Target, a bacterial HTH arsR-type domain-containing protein: MSDNKPTMNCDECPHDNCNRKVAKTEVSDDVLYDLAEVFKVFGDSTRIRIISALMDGEMCVYHLSEKLNMGQSAISHQLRILRSAGLVRPRKEGKESYYSLDDEHVEEIFGAGLAHVLHKGGMLDV

Starting binder, a nanobody (VHH): QVQLVESGGGLVQPGRSLRLSCAASGYTIKNYRVAWYRQAPGKQRELVASIAAFGLTNYADSVKGRFTISRDNGKNTVYLQMNSLKPEDTAVYYCNVPVPDYWGQGTQVTVSS

Folding the sequences together gives this model.
Amino acid sequence: MSDNKPTMNCDECPHDNCNRKVAKTEVSDDVLYDLAEVFKVFGDSTRIRIISALMDGEMCVYHLSEKLNMGQSAISHQLRILRSAGLVRPRKEGKESYYSLDDEHVEEIFGAGLAHVLHKGGMLDV
Amino acid sequence: QVQLVESGGGLVQPGRSLRLSCAASGYTIKNYRVAWYRQAPGKQRELVASIAAFGLTNYADSVKGRFTISRDNGKNTVYLQMNSLKPEDTAVYYCNVPVPDYWGQGTQVTVSS
């Protein structure tokens, strides 16, 4: 019996086009790494709750703290992580900082993910 | 001091169109979700459509393809274009900003022969 390492390469592929069939725009490995880091930031239940709240509009730390029933220092810590990842942005008004989702793509990523989860869970199939 | 004022309701025949407006004052809606709800007599208030700050929309299944929500942040106003109206669309339509949970007074839409 052979312990085959399933190594796929074009020398063993019966077709010359095995690795080019559908690739029209190549995305670099550096960009894919950055994309993975963004999804790691999304992949936290506390940060998703903050993003979900911000889908309704901008909020300061106090409002997020009240809405999510979390301490303000914990909210501020998570907002710094989200901001560093480009998922939220501050807007200053006087002494207050208001946070919102950074751009339309963050809105769409969350919206698509939520829609997928609700559809699979049977909450949106009606 | 914050007001949401709906307008554009009325009595129309089935198959016709109406455009509702929700004008906000005392509050800048630019970075906030705005929603339209409706309530028919004897029924619970239901979400019709919403539009998030950057334009992501959601629609109730009963209005998909017929209704379009849009926003004009320059006019601090949200619209609901209602096409192909049916008698089942008869309701009071309410504008809502969920943060910090403001509601308009509502505008009546009646679709009847």

The site is an acidic surface. The binder's CDR1 lies along the target's D56, G57 and E58, and V99 in CDR3 also touches target D56. CDR2 meets the target's D102 and D103 in a loop and its helical E104 and E107. Residues are numbered sequentially along each chain, not by an antibody scheme. All structures and binding effects here are computed, and experiments might show otherwise.

## Variant 1

What do A53G and F54N do in CDR2? They bring a large predicted loss. Binder A53 and F54 both make backbone hydrogen bonds to target E107, and the F54 ring rests against target D102, D103, E104 and E107. The variant has no reliable placement. Losing the ring or loosening the loop with glycine could each be responsible.

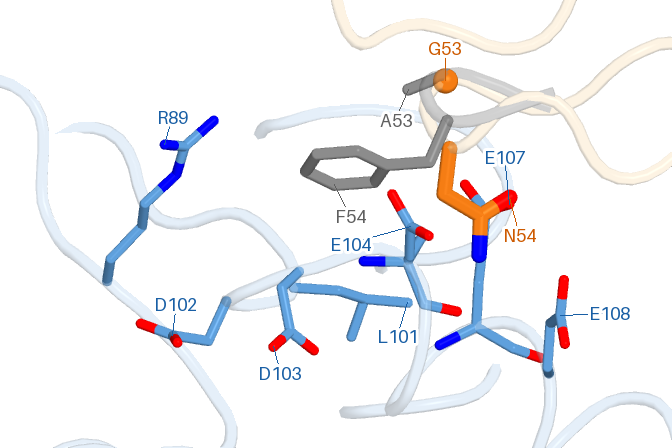
F54N and A53G are overlaid on the earlier pose near target D102 to E104 and E107, with old side chains gray, new ones orange and target residues blue. Throughout, dashed lines are the polar contacts of just the one model drawn; the discussion ignores those that don't recur across predictions.

## Variant 2

How does P100Y in CDR3 fare? It gives a predicted gain and becomes the best design so far. The proline has no lasting target contact, whereas the tyrosine packs against target H63. Aromatic rings pair well with histidine, which plausibly explains the benefit.

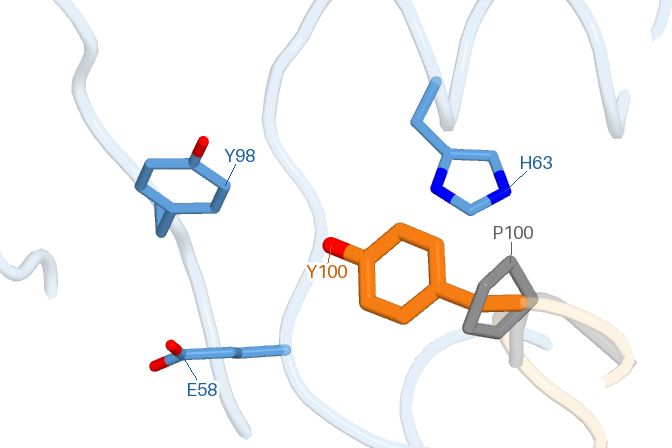
P100Y is shown with target E58, H63 and Y98.

## Variant 3

What happens with F54E alone? The calculation strongly disfavors it. The phenylalanine's packing gives way to an uncertain binding position. Glutamate removes the ring and brings negative charge to the target's D102, D103, E104 and E107, so repulsion probably compounds the lost packing.

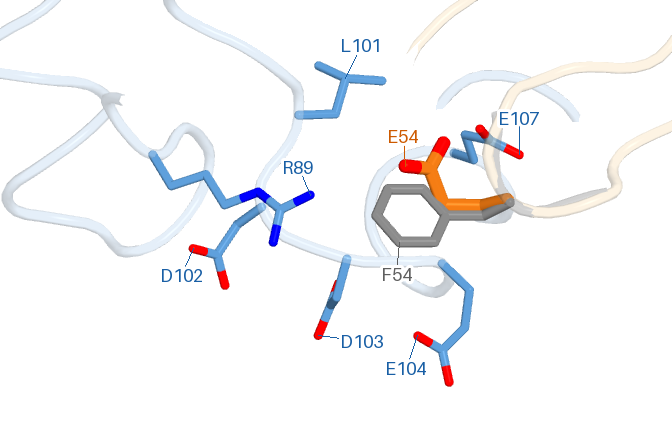
F54E is overlaid on the earlier pose beside target D102, D103, E104 and E107.

## Variant 4

What comes of combining R33A, A53P and L56Y? The predicted loss is large. Binder R33 forms a salt bridge with target D56 and a hydrogen bond to the target M55 backbone, while binder A53 and L56 make backbone hydrogen bonds to target E107. No dependable pose remains. Proline lacks a backbone NH to donate, but this variant cannot single out a cause.

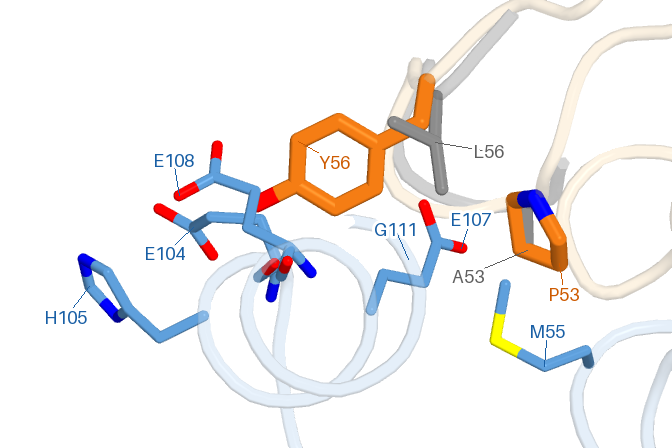
L56Y and A53P are overlaid on the earlier pose near target E107, E108 and G111.

## Variant 5

How does R33N in CDR1 compare? It is predicted to be very damaging, and the binder can no longer be placed with confidence. Asparagine is shorter and neutral, so it cannot reproduce the arginine's salt bridge with target D56. It may also fit poorly where the two backbones pair.

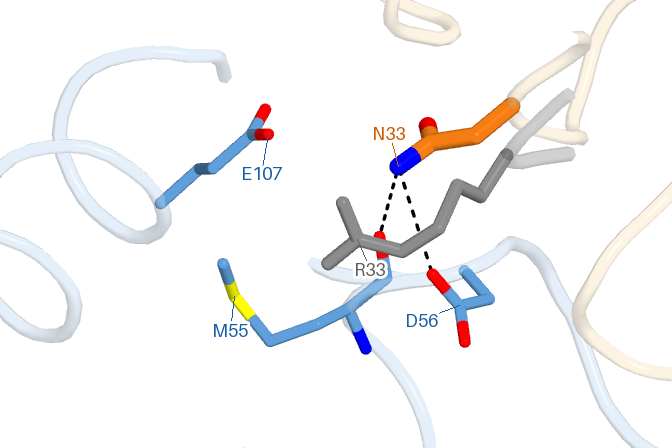
R33N is shown with target M55, D56 and E107.

## Variant 6

What follows from R33W with G55R? The pair is heavily disfavored by the calculation. Binder R33 sits against target D56, and binder G55 only grazes target E107. The variant's pose is unresolved. Tryptophan may crowd CDR1, and arginine, despite the nearby acids, may not suit a loop shape that glycine allows.

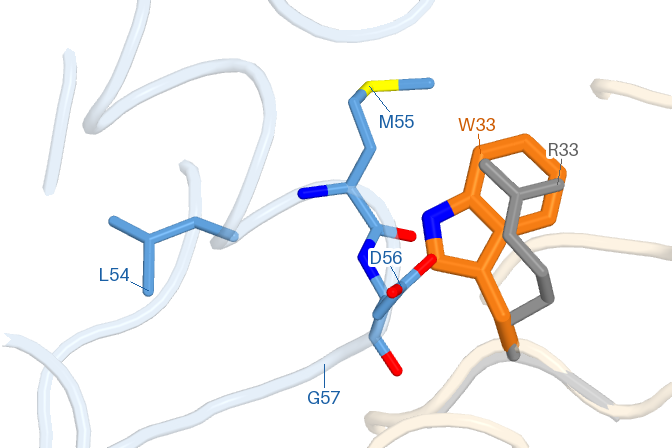
R33W is overlaid on the earlier pose beside target L54, M55, D56 and G57.

## Variant 7

What is the effect of A52N in CDR2? A large loss is predicted. The alanine packs against target E107, while with asparagine no trustworthy arrangement emerges. The larger, polar side chain probably lacks room where CDR2 closes around that glutamate.

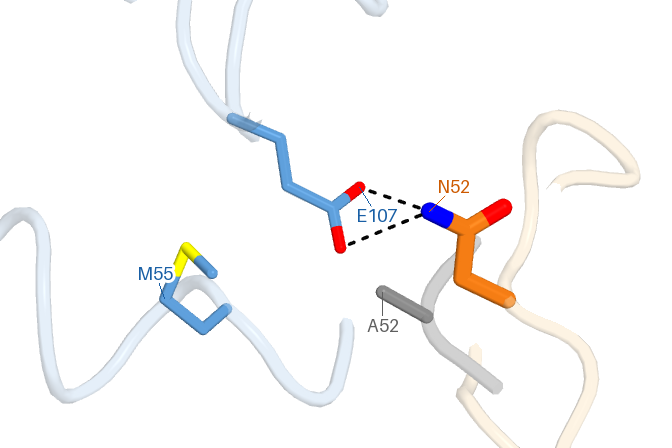
A52N is shown with target M55 and E107.

## Variant 8

How do N31G, F54L and Y100I fare together? They are predicted to be severely damaging. Binder N31 pairs backbones with target E58, F54 covers the acidic patch around target E104, and Y100 meets target H63. With all three loops edited, the docking becomes uncertain. Leucine and isoleucine keep hydrophobicity but lack flat rings, though no edit is isolated.

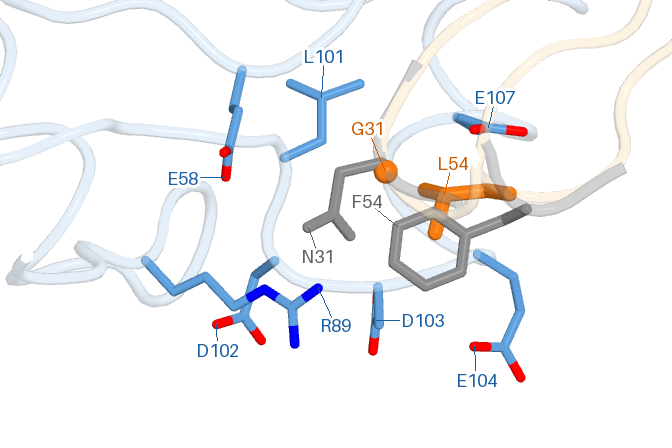
F54L and N31G are overlaid on the earlier pose near target E58, D102 to E104 and E107.

## Variant 9

What do R33A, L56Y and V99A produce? The combination is predicted to be advantageous and is carried forward as the best design so far.

Binder A33 gives up the salt bridge and the bond to target M55 but keeps its packing and backbone pairing with target D56. Binder Y56 retains the leucine's contacts with target E107 and reaches along the helix to E108 and G111, hydrogen bonding to the G111 backbone. Glycine's lack of a side chain likely leaves room for the ring.

In CDR3, binder A99 loses the valine's packing on target G57 and M59, keeps D56 and adds a backbone hydrogen bond to target H63. Binder P98 now touches target D56 too. The salt bridge is thus dispensable in this setting, although the gain belongs to the edits as a set.

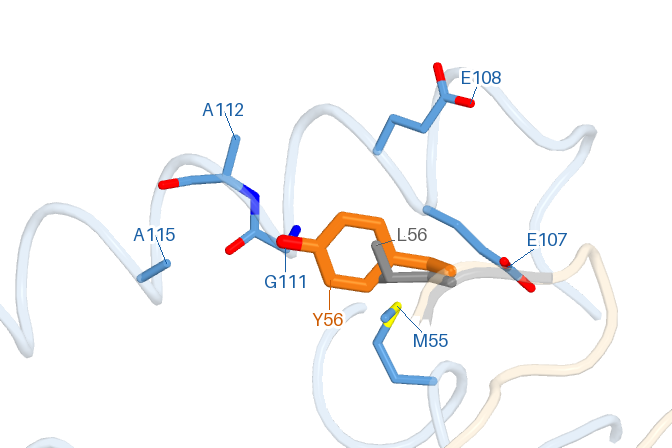
L56Y is shown with target E107, E108, G111 and A112.

## Variant 10

Where do A33S, A53S and Y56R lead? They lead to a steep predicted loss, with no settled pose. Binder A33 lies against target D56, A53 bonds to target E107, and Y56 extends to target G111. The serines add hydroxyls at close contacts, and arginine's charge may be a poor substitute for the ring's fit. Their shares cannot be separated.

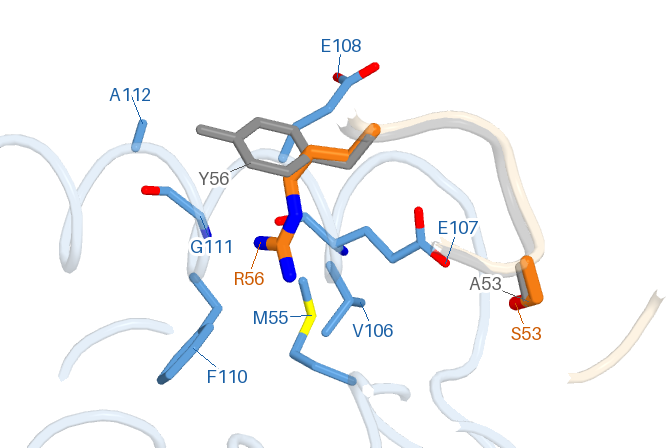
Y56R and A53S are overlaid on the earlier pose near target E107, E108 and G111.

## Variant 11

What about Y32K with A99H? The calculation strongly disfavors this pair. Binder Y32 rests on target G57 and E58, and A99 contacts target D56 and H63, but the variant's position is unclear. Lysine could complement target E58 yet sacrifices a broad packing face, while histidine may be too bulky.

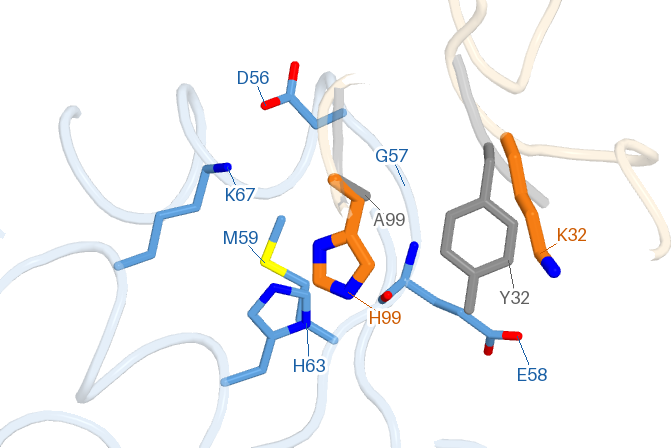
A99H and Y32K are overlaid on the earlier pose near target D56, G57, E58 and H63.

## Variant 12

How does CDR3 respond to A99Y and Y100S? The result is a large predicted loss, without a credible binding mode. The ring effectively moves back one place. This likely crowds the alanine's spot by target D56 and leaves serine too small to cover target H63.

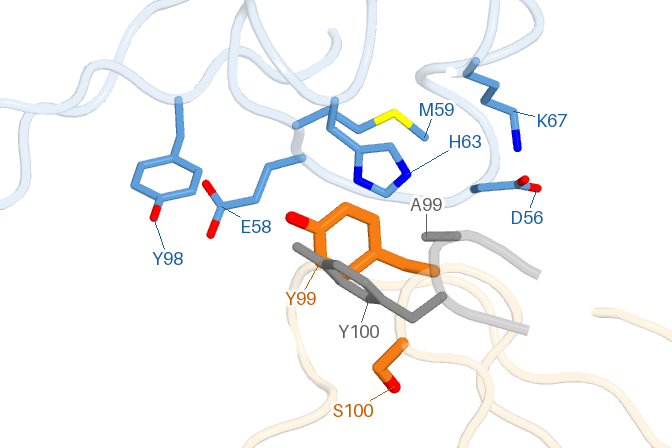
A99Y and Y100S are shown with target D56, M59 and H63.

## Variant 13

What does restoring valine with A99V do? It is predicted to be highly damaging. The alanine's contacts with target D56 and H63 give way to an indeterminate pose. Valine is accommodated alongside binder R33 and L56, so its effect depends on context: with A33 and Y56, CDR3 may need to sit closer than a branched side chain permits. This design is also variant 4 without A53P, so proline is not needed to explain that loss.

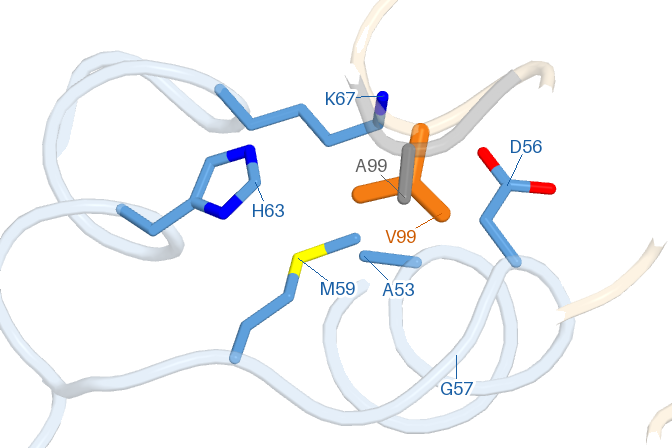
A99V is overlaid on the earlier pose near target D56, G57, M59 and H63.

## Variant 14

What results from F54L, Y56L and A99L? Predicted binding suffers a major loss, and no firm placement is found. The leucines replace the CDR2 rings that span target D102 to E104 and E107, E108 and G111, and add bulk beside target D56. Crowding at binder position 99 would fit variant 13, though lost ring contacts may also contribute.

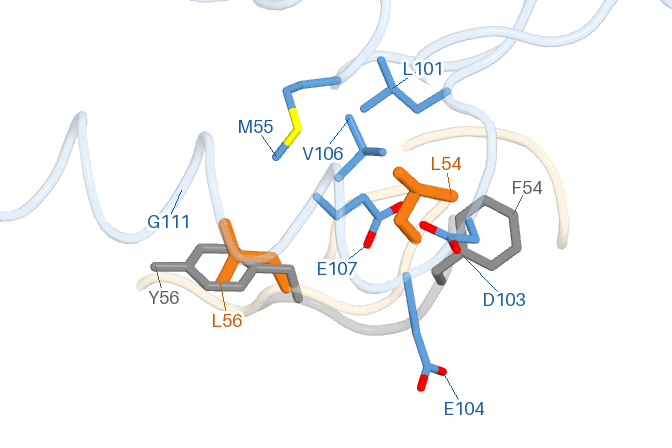
F54L and Y56L are overlaid on the earlier pose near target D103, E104, E107 and G111.

## Variant 15

How are N31Q, F54Y and Y100N received? They are sharply disfavored by the calculation, which leaves the pose in doubt. Glutamine lengthens a side chain that hydrogen bonds to target E58, tyrosine adds a hydroxyl near target E104, and asparagine removes the ring from target H63. The first two are chemically conservative, but neither can be judged separately.

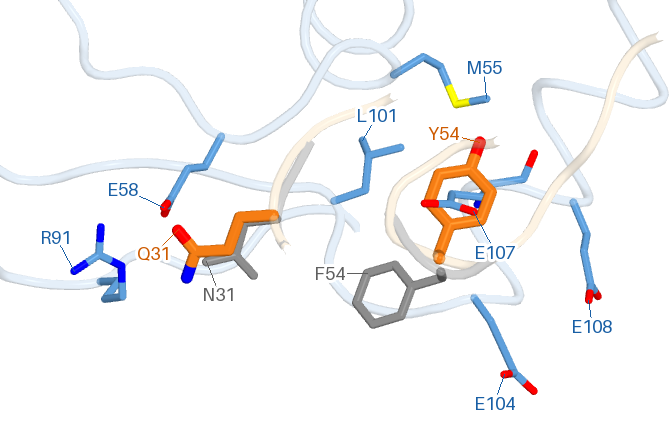
F54Y and N31Q are overlaid on the earlier pose near target E58, E104 and E107.

## Variant 16

What changes with I29F in CDR1 and N58V in CDR2? Together they yield a predicted gain and are kept. Neither binder position contacts the target steadily before or after, so their contacts do not explain the result. An indirect effect on loop shape is possible.

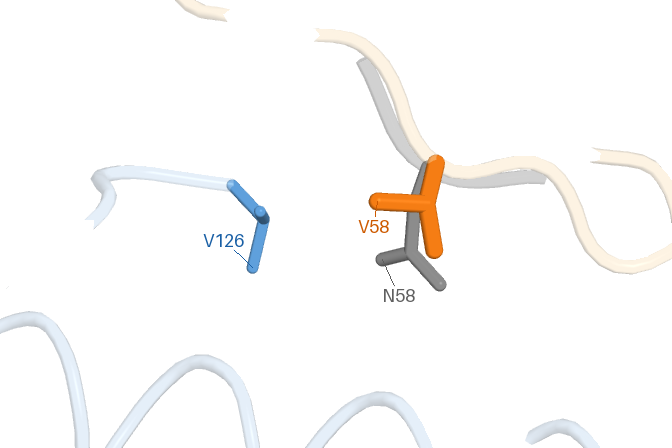
N58V is shown with target V126.

## What the target wants

Variant 16 is the best design overall, combining I29F, R33A, L56Y, N58V, V99A and P100Y for a large predicted gain over the start and a confidently modelled interface.

Final sequence: QVQLVESGGGLVQPGRSLRLSCAASGYTFKNYAVAWYRQAPGKQRELVASIAAFGYTVYADSVKGRFTISRDNGKNTVYLQMNSLKPEDTAVYYCNVPAYDYWGQGTQVTVSS

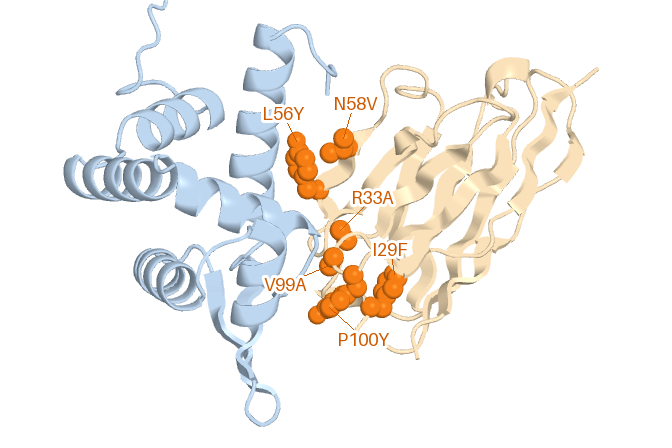
The final complex shows the target in pale blue, the binder in pale orange and the side chains that differ from the start as orange spheres.

The predictions favor backbone hydrogen bonds, small side chains at close approaches, and aromatic rings around them. In CDR1, binder N31 and A33 pair backbones with target E58 and D56, while Y32 covers target G57 and E58. In CDR2, the backbone of binder residues 53 to 56 holds target E107, with a small A52 alongside. Binder F54 covers target D102 to E104, and Y56 reaches target G111. In CDR3, binder P98 and A99 meet target D56, and Y100 supplies a ring for target H63.

Single edits argue against glutamate at binder position 54, asparagine at 33 or 52, and valine at 99 once A33 and Y56 are present. Other losses come from combined edits and are weaker guides to individual positions. Although the site is acidic, no variant that adds positive charge is favored, and the best predicted design does without the original salt bridge.